Interviewer: What is the target, and where is the site?

Designer: It is a thioesterase superfamily protein from Nocardia, possibly just one domain. The site is a surface of loops and helical segments. Every structure and binding verdict here comes from computation, not measurement.

Interviewer: The target sequence is: MREAYGYFDVDGTEYTPRPMAASQWSADQVVGPALCGLLAGAIENEHGTDGFVPVRLTVDLFKPARMRQLTVSTTRVRDGKRIRLADAVLGQGEDPVARASVVLLRPSQEPPGAIWKRAAQPVPPPADLAGPDGVPAPPLWGSDDSGWSSSVSEHEDDSRKRSWQSPPPAVAGVAATPFVRAAMAAEQTSMVTNWGDAGIGFINTDLTVGFSRLPIGTWIGLEADNHLSERGLAVGTATLFDRHGSFGTAMITAVANAARQISAARIDGVIAAASQSSS

The starting 90-residue minibinder is: MTDEEKIKVFEKVDELLIELSGVDPEEYKPDPIEFLIVTSDKDSVPESFINWLNQFLFPVLQKGFKVRIRIATEEDLKNPSKNTKVVKLD

A model of the two together, with the target as the first chain:
């Protein structure tokens, strides 16, 4: 039953984080994308029925989730003919650690006419640079100054950032749906919008993401639209895209965490100290 | 590397991560842990893939475990240590 790849093992409504779910901020904390994927999947599984498509996810992260068992409960809040709303709460013991709200809509005909769209669109990496769908593969990083590569350190500068990633399944052995993949990818808005020349010194408290359609394929791009910050408070926005174009918009808010700033040099130092490679 | 080969390696890394969870790095011997990717074509395993594996190992490296990833041939498998982890791509 147990697959090797995914953030959580599941038993009923109880979820156990696998070691790959550990945060680079702290080894005892579950990484944000895993929490977003778990919440999204729980809501979609219970409430994504009857032709309703999830099109907006909002997640509040109340406090760090520890590398221990999690529980999820969901509630259908609104159930109309074309609009459905459902919530989830993620807990550890008696402590709520996160919540989510999802809007689900029933597709219909597009209205006539044309509406302004931004002319400039994100450009995916060359096809031969990324791995195929459904296979564990490294993310690609992008920046205005360096293009696309697998190198983290090449992109540690003050230019606009991008990512191209194929998120692991939220639940090991269960293929992630397009919505769950998009939810996990969207959480990385914090990374691509807060990533500067000294690394990442903000930690997000939430995520809001909306979709005009769900992603096609398993690789999802993010392009930073903006970073605004003042006195240790930040707002970041990004565009979600795949090889068929833009399909969503995400926003996060974040607070300064300079004492635990993550940089390419810090990560490389931990790996070098742990490795025995002589050349 | 083929997709099947990448999956084999990742599955072995995940097994190691599970094995080390809850283990005190000061009590784990021998140190370092050897992780051997065995192939007849060493050039087929790009450095970027090795770098990516270290990212998956980061949780245990951060706790103090030492893991050495090496690309090896069948000749290199003569007497692996107790803690040697082997994944054969062939």
């Amino acid at each position: 039953m147990r697959e090797a790849y995914g953030y959580f093992d599941v038993d009923g409504t109880e979820y156990t984080p696998r070691p790959m779910a550990a945060s680079q901020w702290s080894a005892d904390q579950v990484v944000g994308p895993a929490l977003c994927g778990l919440l999204a999947g729980a809501i979609e599984n219970e409430h994504g029925t009857d032709g309703f498509v999830p099109v907006r996810l909002t997640v509040d992260l109340f406090k760090p989730a520890r590398m221990r068992q999690l529980t999820v409960s969901t509630t259908r809040v609104r159930d109309g003919k074309r609009i459905r709303l459902a919530d989830a709460v993620l807990g550890q013991g008696e402590d709520p650690v996160a919540r989510a709200s999802v809007v689900l809509l029933r597709p219909s005909q597009e209205p006539p006419g044309a509406i302004w769209k931004r002319a400039a669109q994100p450009v995916p990496p060359p096809a031969d640079l990324a791995g195929p769908d459904g296979v564990p593969a490294p993310p690609l990083w992008g920046s205005d100054d360096s293009g696309w590569s697998s190198s983290v350190s090449e992109h540690e500068d003050d230019s606009r950032k991008r990512s191209w990633q194929s998120p692991p399944p939220a639940v090991a052995g269960v293929a992630a749906t397009p919505f769950v993949r998009a939810a996990m990818a969207a959480e990385q808005t914090s990374m691509v919008t807060n990533w500067g020349d000294a690394g990442i010194g903000f930690i997000n408290t939430d995520l809001t993401v909306g979709f005009s359609r769900l992603p096609i394929g398993t690789w999802i791009g993010l392009e930073a639209d903006n970073h605004l910050s003042e006195r240790g408070l930040a707002v970041g926005t990004a565009t979600l895209f795949d090889r068929h174009g833009s399909f969503g918009t995400a926003m996060i808010t974040a607070v300064a965490n300079a004492a635990r700033q993550i940089s390419a040099a810090r990560i490389d130092g931990v790996i070098a100290a742990a490795s025995q490679s002589s050349s | 590397m083929t997709d099947e080969e990448k999956i084999k390696v990742f599955e072995k890394v995940d097994e190691l991560l599970i094995e080390l969870s809850g283990v005190d790095p000061e009590e784990y011997k021998p140190d370092p842990i050897e992780f051997l990717i065995v192939t007849s074509d060493k050039d087929s395993v790009p450095e970027s893939f090795i770098n990516w594996l270290n990212q998956f190992l980061f949780p245990v490296l951060q706790k103090g475990f030492k893991v050495r990833i090496r690309i090896a041939t069948e000749e290199d498998l003569k007497n692996p240590s107790k803690n040697t982890k082997v994944v054969k791509l062939d």

Is binding lost with I18V+F58L in the binder?

Designer: No, it's predicted to be preserved. The start has no reliable pose. In the mutant, V18 in helix 1 grazes target R18 and P19, while L58 in helix 2 rests against target Q24, I267, V270 and I271. These contacts bring no clear gain, so the start remains the working design.

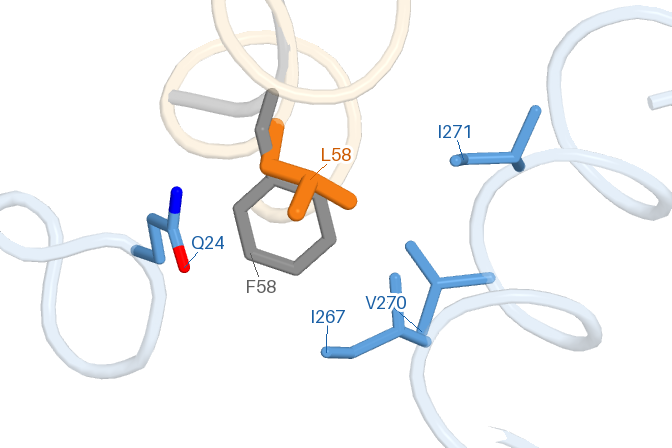
F58L beside target Q24, I267, V270 and I271, with the old side chain gray, the new one orange and target residues blue. Dashes in these pictures mark polar contacts in a single prediction; the discussion ignores those that don't recur across predictions.

Interviewer: After S21R+F56I, how well does it bind?

Designer: Probably less well. Helix 1 gains a long cation and helix 2 loses an aromatic ring, but without a dependable pose the cause is unclear.

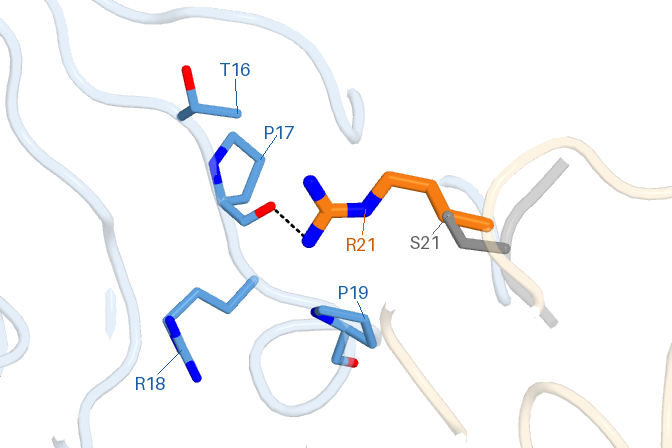
S21R near target T16, P17, R18 and P19.

Interviewer: Does K6L+D14I outperform the working design?

Designer: No, it's predicted to underperform. Two charged residues in helix 1 turn hydrophobic, giving up any chance of salt bridges there, and the placement stays uncertain.

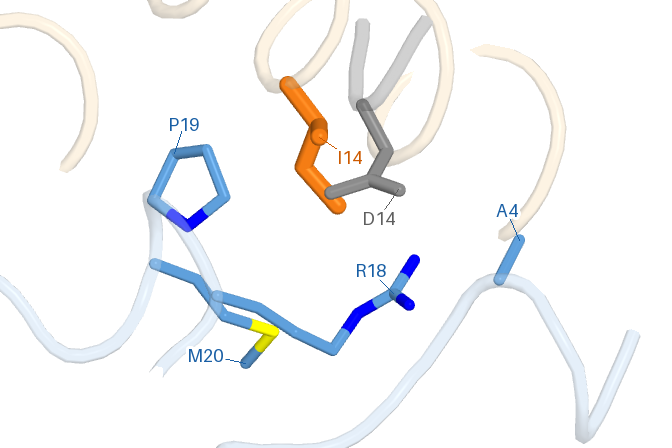
D14I near target A4, R18, P19 and M20.

Interviewer: Would F65V+V67F bind better or worse?

Designer: Worse, by prediction. A ring moves from a binder loop into strand 2, displacing valine, which suits strands well. No trustworthy contacts emerge to explain the drop.

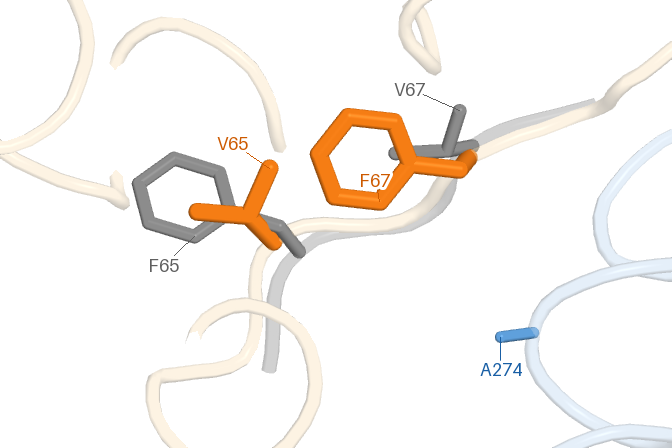
F65V+V67F near target A274.

Interviewer: Say what F10Y+L17K does to the interaction.

Designer: It's expected to loosen it. Both mutations make helix 1 more polar, which could be costly if those side chains must be buried, but the pose is unresolved.

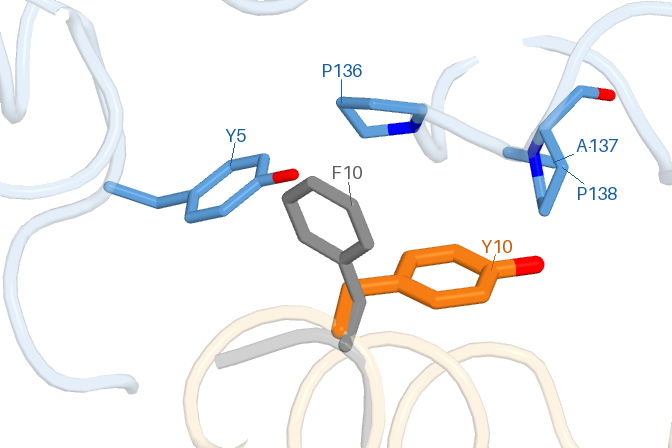
F10Y near target Y5, P136, A137 and P138, with the old binder laid onto the new pose.

Interviewer: If W52F+P80A were made, would binding suffer?

Designer: Yes, predicted binding suffers. Helix 2 gets a smaller ring and a loop loses a rigid proline, with no settled pose to show which matters.

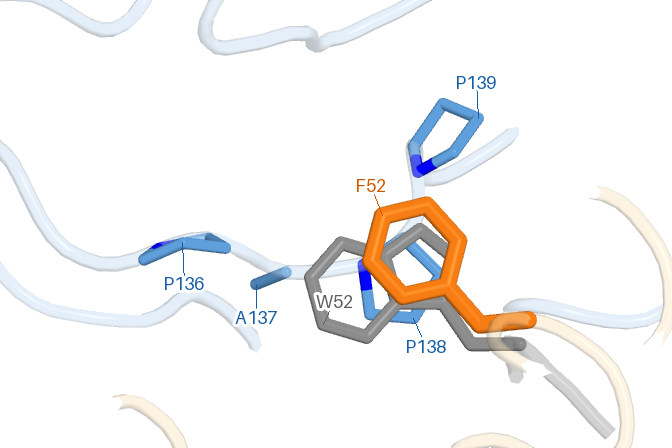
W52F near target P136, A137, P138 and P139.

Interviewer: Is binding lost with D3E+I18S+W52F?

Designer: Yes, it's predicted to decline, again without a credible pose. W52F recurs, which hints that tryptophan is useful, but here helix 1 also gains a longer acid and loses a hydrophobic side chain. We keep the start.

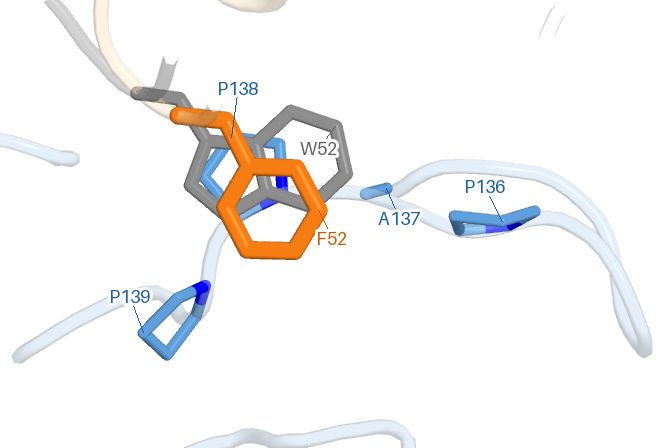
W52F beside target P136, A137, P138 and P139.

Interviewer: After D3T+K6A+P32L, how well does it bind?

Designer: Probably far better, and a defined pose appears. In helix 1, T3 hydrogen-bonds to the backbone of target G134, and both T3 and A6 lie against target P136. Loop residue L32 meets target S277. Small, uncharged side chains may suit the largely nonpolar loop around P136, though no mutation can take sole credit. This becomes the working design.

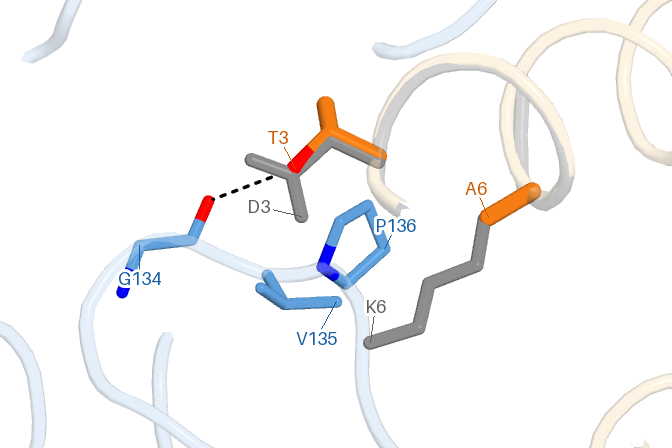
D3T+K6A near target G134, V135 and P136, with the old binder laid onto the new pose.

Interviewer: Does T3M+K66V+V67Y outperform it?

Designer: No, it's predicted to do far worse, and the pose becomes unreliable. Methionine lacks the hydroxyl that T3 can offer target G134. In strand 2, K66 had leaned on target A274 and V67 had shared a backbone hydrogen bond with it, so either end of the interface may be disturbed.

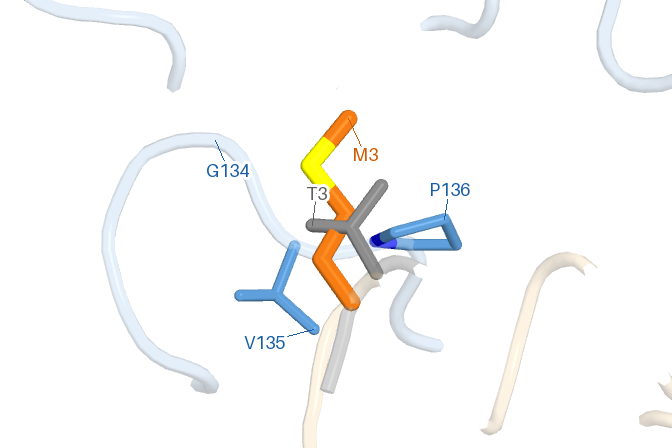
T3M near target G134, V135 and P136.

Interviewer: Would G22K+F65H bind better or worse?

Designer: Better, in the prediction, and we carry both forward. Position 22 in helix 1 has no lasting target contact before or after, and loop position 65 loses its faint touch on target A274. Instead the pose shifts. Binder T3 and A6 give up their packing on target P136, and T3 trades its G134 hydrogen bond for contact with V135. Binder F10 gains target P136, and D14 gains target Y5. Replacing glycine may steady the helix, but the contacts don't establish that.

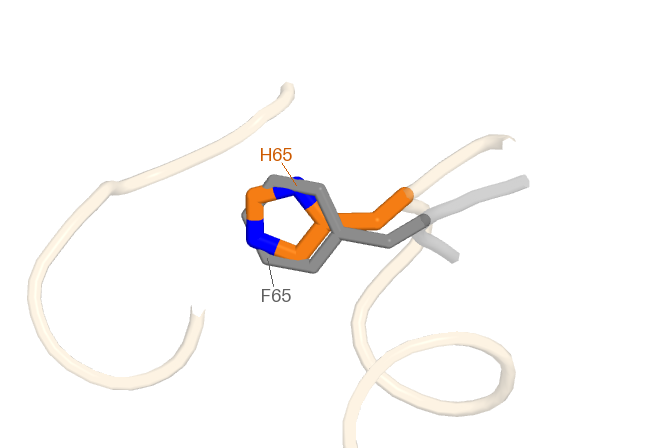
F65H, with the old binder laid onto the new pose and no target residue close enough to draw.

Interviewer: Say what E11L+F56M does to the interaction.

Designer: It's predicted to loosen it greatly. Binder E11 touched target A4 and Y5, whereas leucine keeps only A4. F56 lay against target M20, whereas methionine just brushes Q24. As the pose moves, binder D14 loses target Y5, Q55 loses I271 and F58 loses A27. New contacts with target S277, I271 and I267 apparently can't compensate.

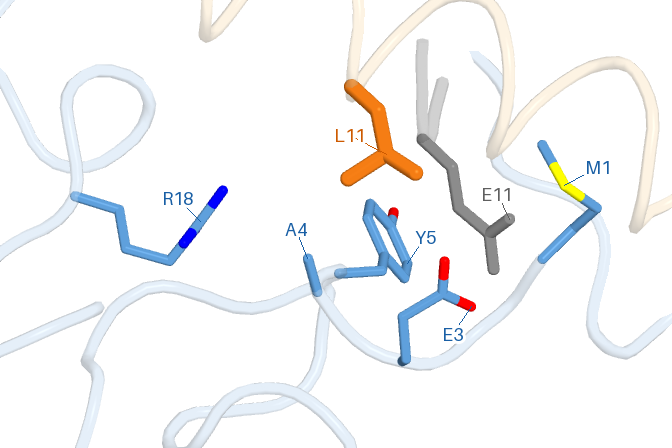
E11L near target E3, A4, Y5 and R18.

Interviewer: If A6D+D14E+K42N were made, would binding suffer?

Designer: Yes, severely by prediction, with no dependable pose left. Binder D14 had sat against target Y5 and M20 and formed a salt bridge with R18. Glutamate keeps the charge but may be too long. A6D also puts a charge where alanine skimmed nonpolar target V135 and P136, while loop residue K42 had only grazed target S279. The effects can't be separated.

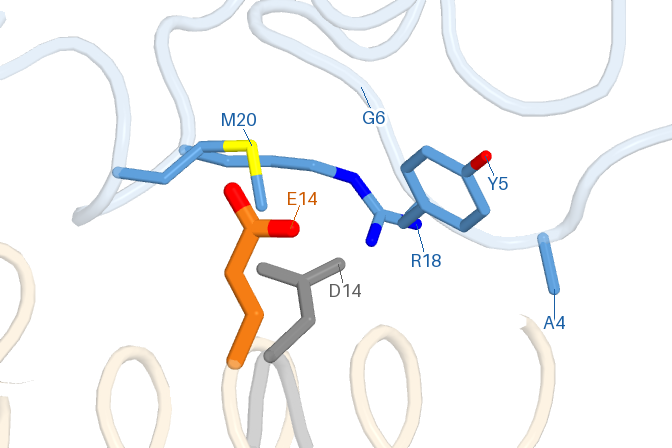
D14E near target Y5, R18 and M20, with the mutant laid onto the earlier design's pose.

Interviewer: Is binding lost with T3P+Q62E?

Designer: No, it's predicted to improve, giving a new working design. Binder P3 keeps the contact with target V135, E62 in helix 2 keeps target A27, and nearby F58 gains target W25. Proline is compact and fits well at the start of a helix, which may help, but either mutation could be responsible.

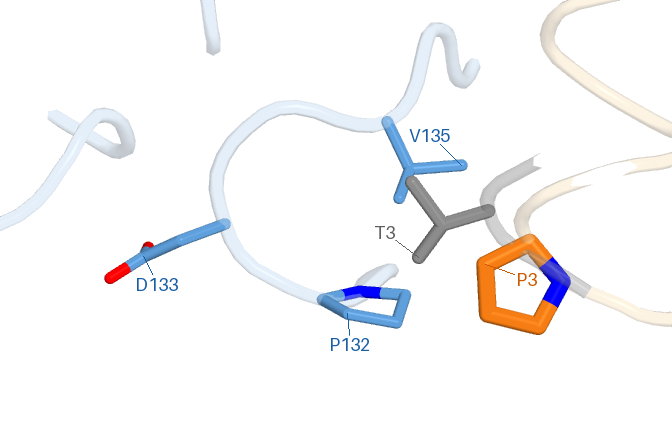
T3P near target P132, D133 and V135.

Interviewer: After F10V+L32M, how well does it bind?

Designer: Probably about as well. Binder V10 keeps target Y5 and P136 but no longer reaches M20, and E11 loses target Y5. Position 32 moves from target S278 to S277. Both positions seem to tolerate another hydrophobic residue, at least together. The working design stays.

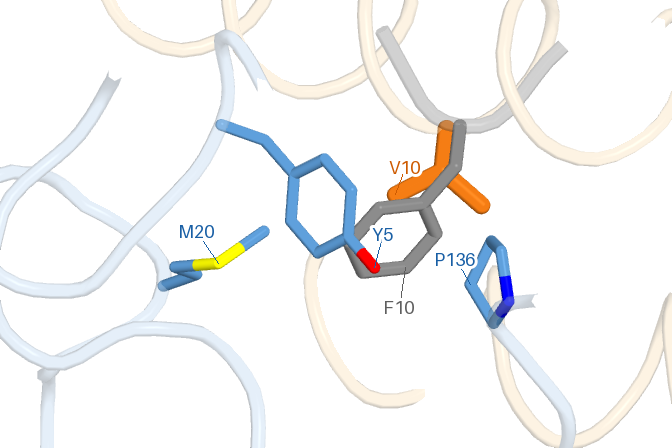
F10V near target Y5, M20 and P136.

Interviewer: Does E11K+L17V outperform the working design?

Designer: No, it's predicted to fall far short. Binder K11 leaves target Y5 and only grazes A4, while V17 still meets target P19. Binder D14 loses target Y5 and I18 loses R18, despite a new hydrogen bond from Q55 to target Q24. Reversing a charge near target R18, or shortening L17, may unseat helix 1. Both mutants replacing E11 also pull D14 off Y5, suggesting that contact matters.

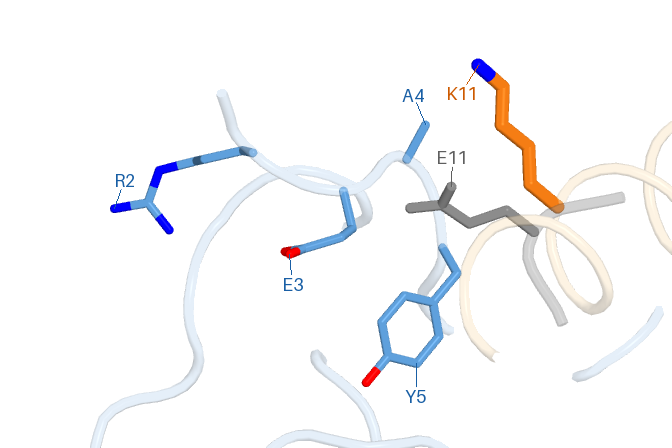
E11K near target R2, E3, A4 and Y5.

Interviewer: Which design comes out best?

Designer: The one carrying D3P+K6A+G22K+P32L+Q62E+F65H, with a confidently modelled interface and far better predicted binding than the start.

Its sequence is: MTPEEAIKVFEKVDELLIELSKVDPEEYKPDLIEFLIVTSDKDSVPESFINWLNQFLFPVLEKGHKVRIRIATEEDLKNPSKNTKVVKLD

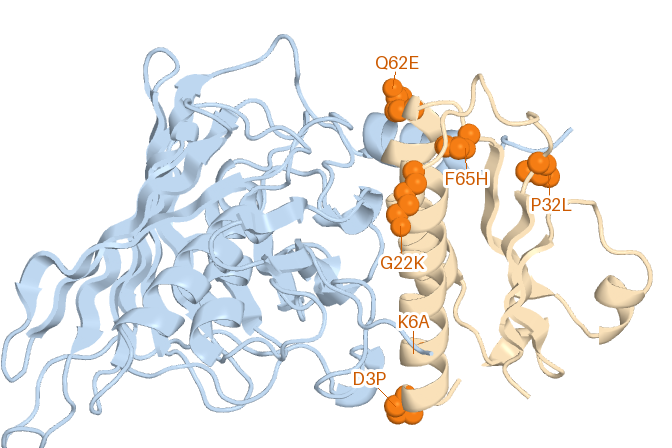
The final complex, with the target pale blue, the binder pale orange and side chains that differ from the start as orange spheres.

Interviewer: So what does this target want?

Designer: The predictions favor mostly hydrophobic packing from two helices, plus a well-placed acid. In helix 1, that means compact, uncharged residues at 3 and 6, with P3 on target V135 and I7 on P136. Position 10 takes a hydrophobic side chain between target Y5 and P136. Binder E11 and D14 rest on target Y5, with D14 bridging to R18, and L17 and I18 cover target P19.

In helix 2 they favor aromatics: W52 along target P136 to P139, F56 on M20, and F58 across Q24 to A27 and V270. Binder P59 and E62 meet target A22 and A27, while N54, Q55 and L61 lie along target I271 and A274. Binder L32 touches target S278, and V67 hydrogen-bonds through its backbone to S277.

They disfavor replacing E11, D14, W52 or F56, putting an acid at 6, or placing an aromatic at 67. Each of those changes comes with other mutations, so these warnings remain inferences.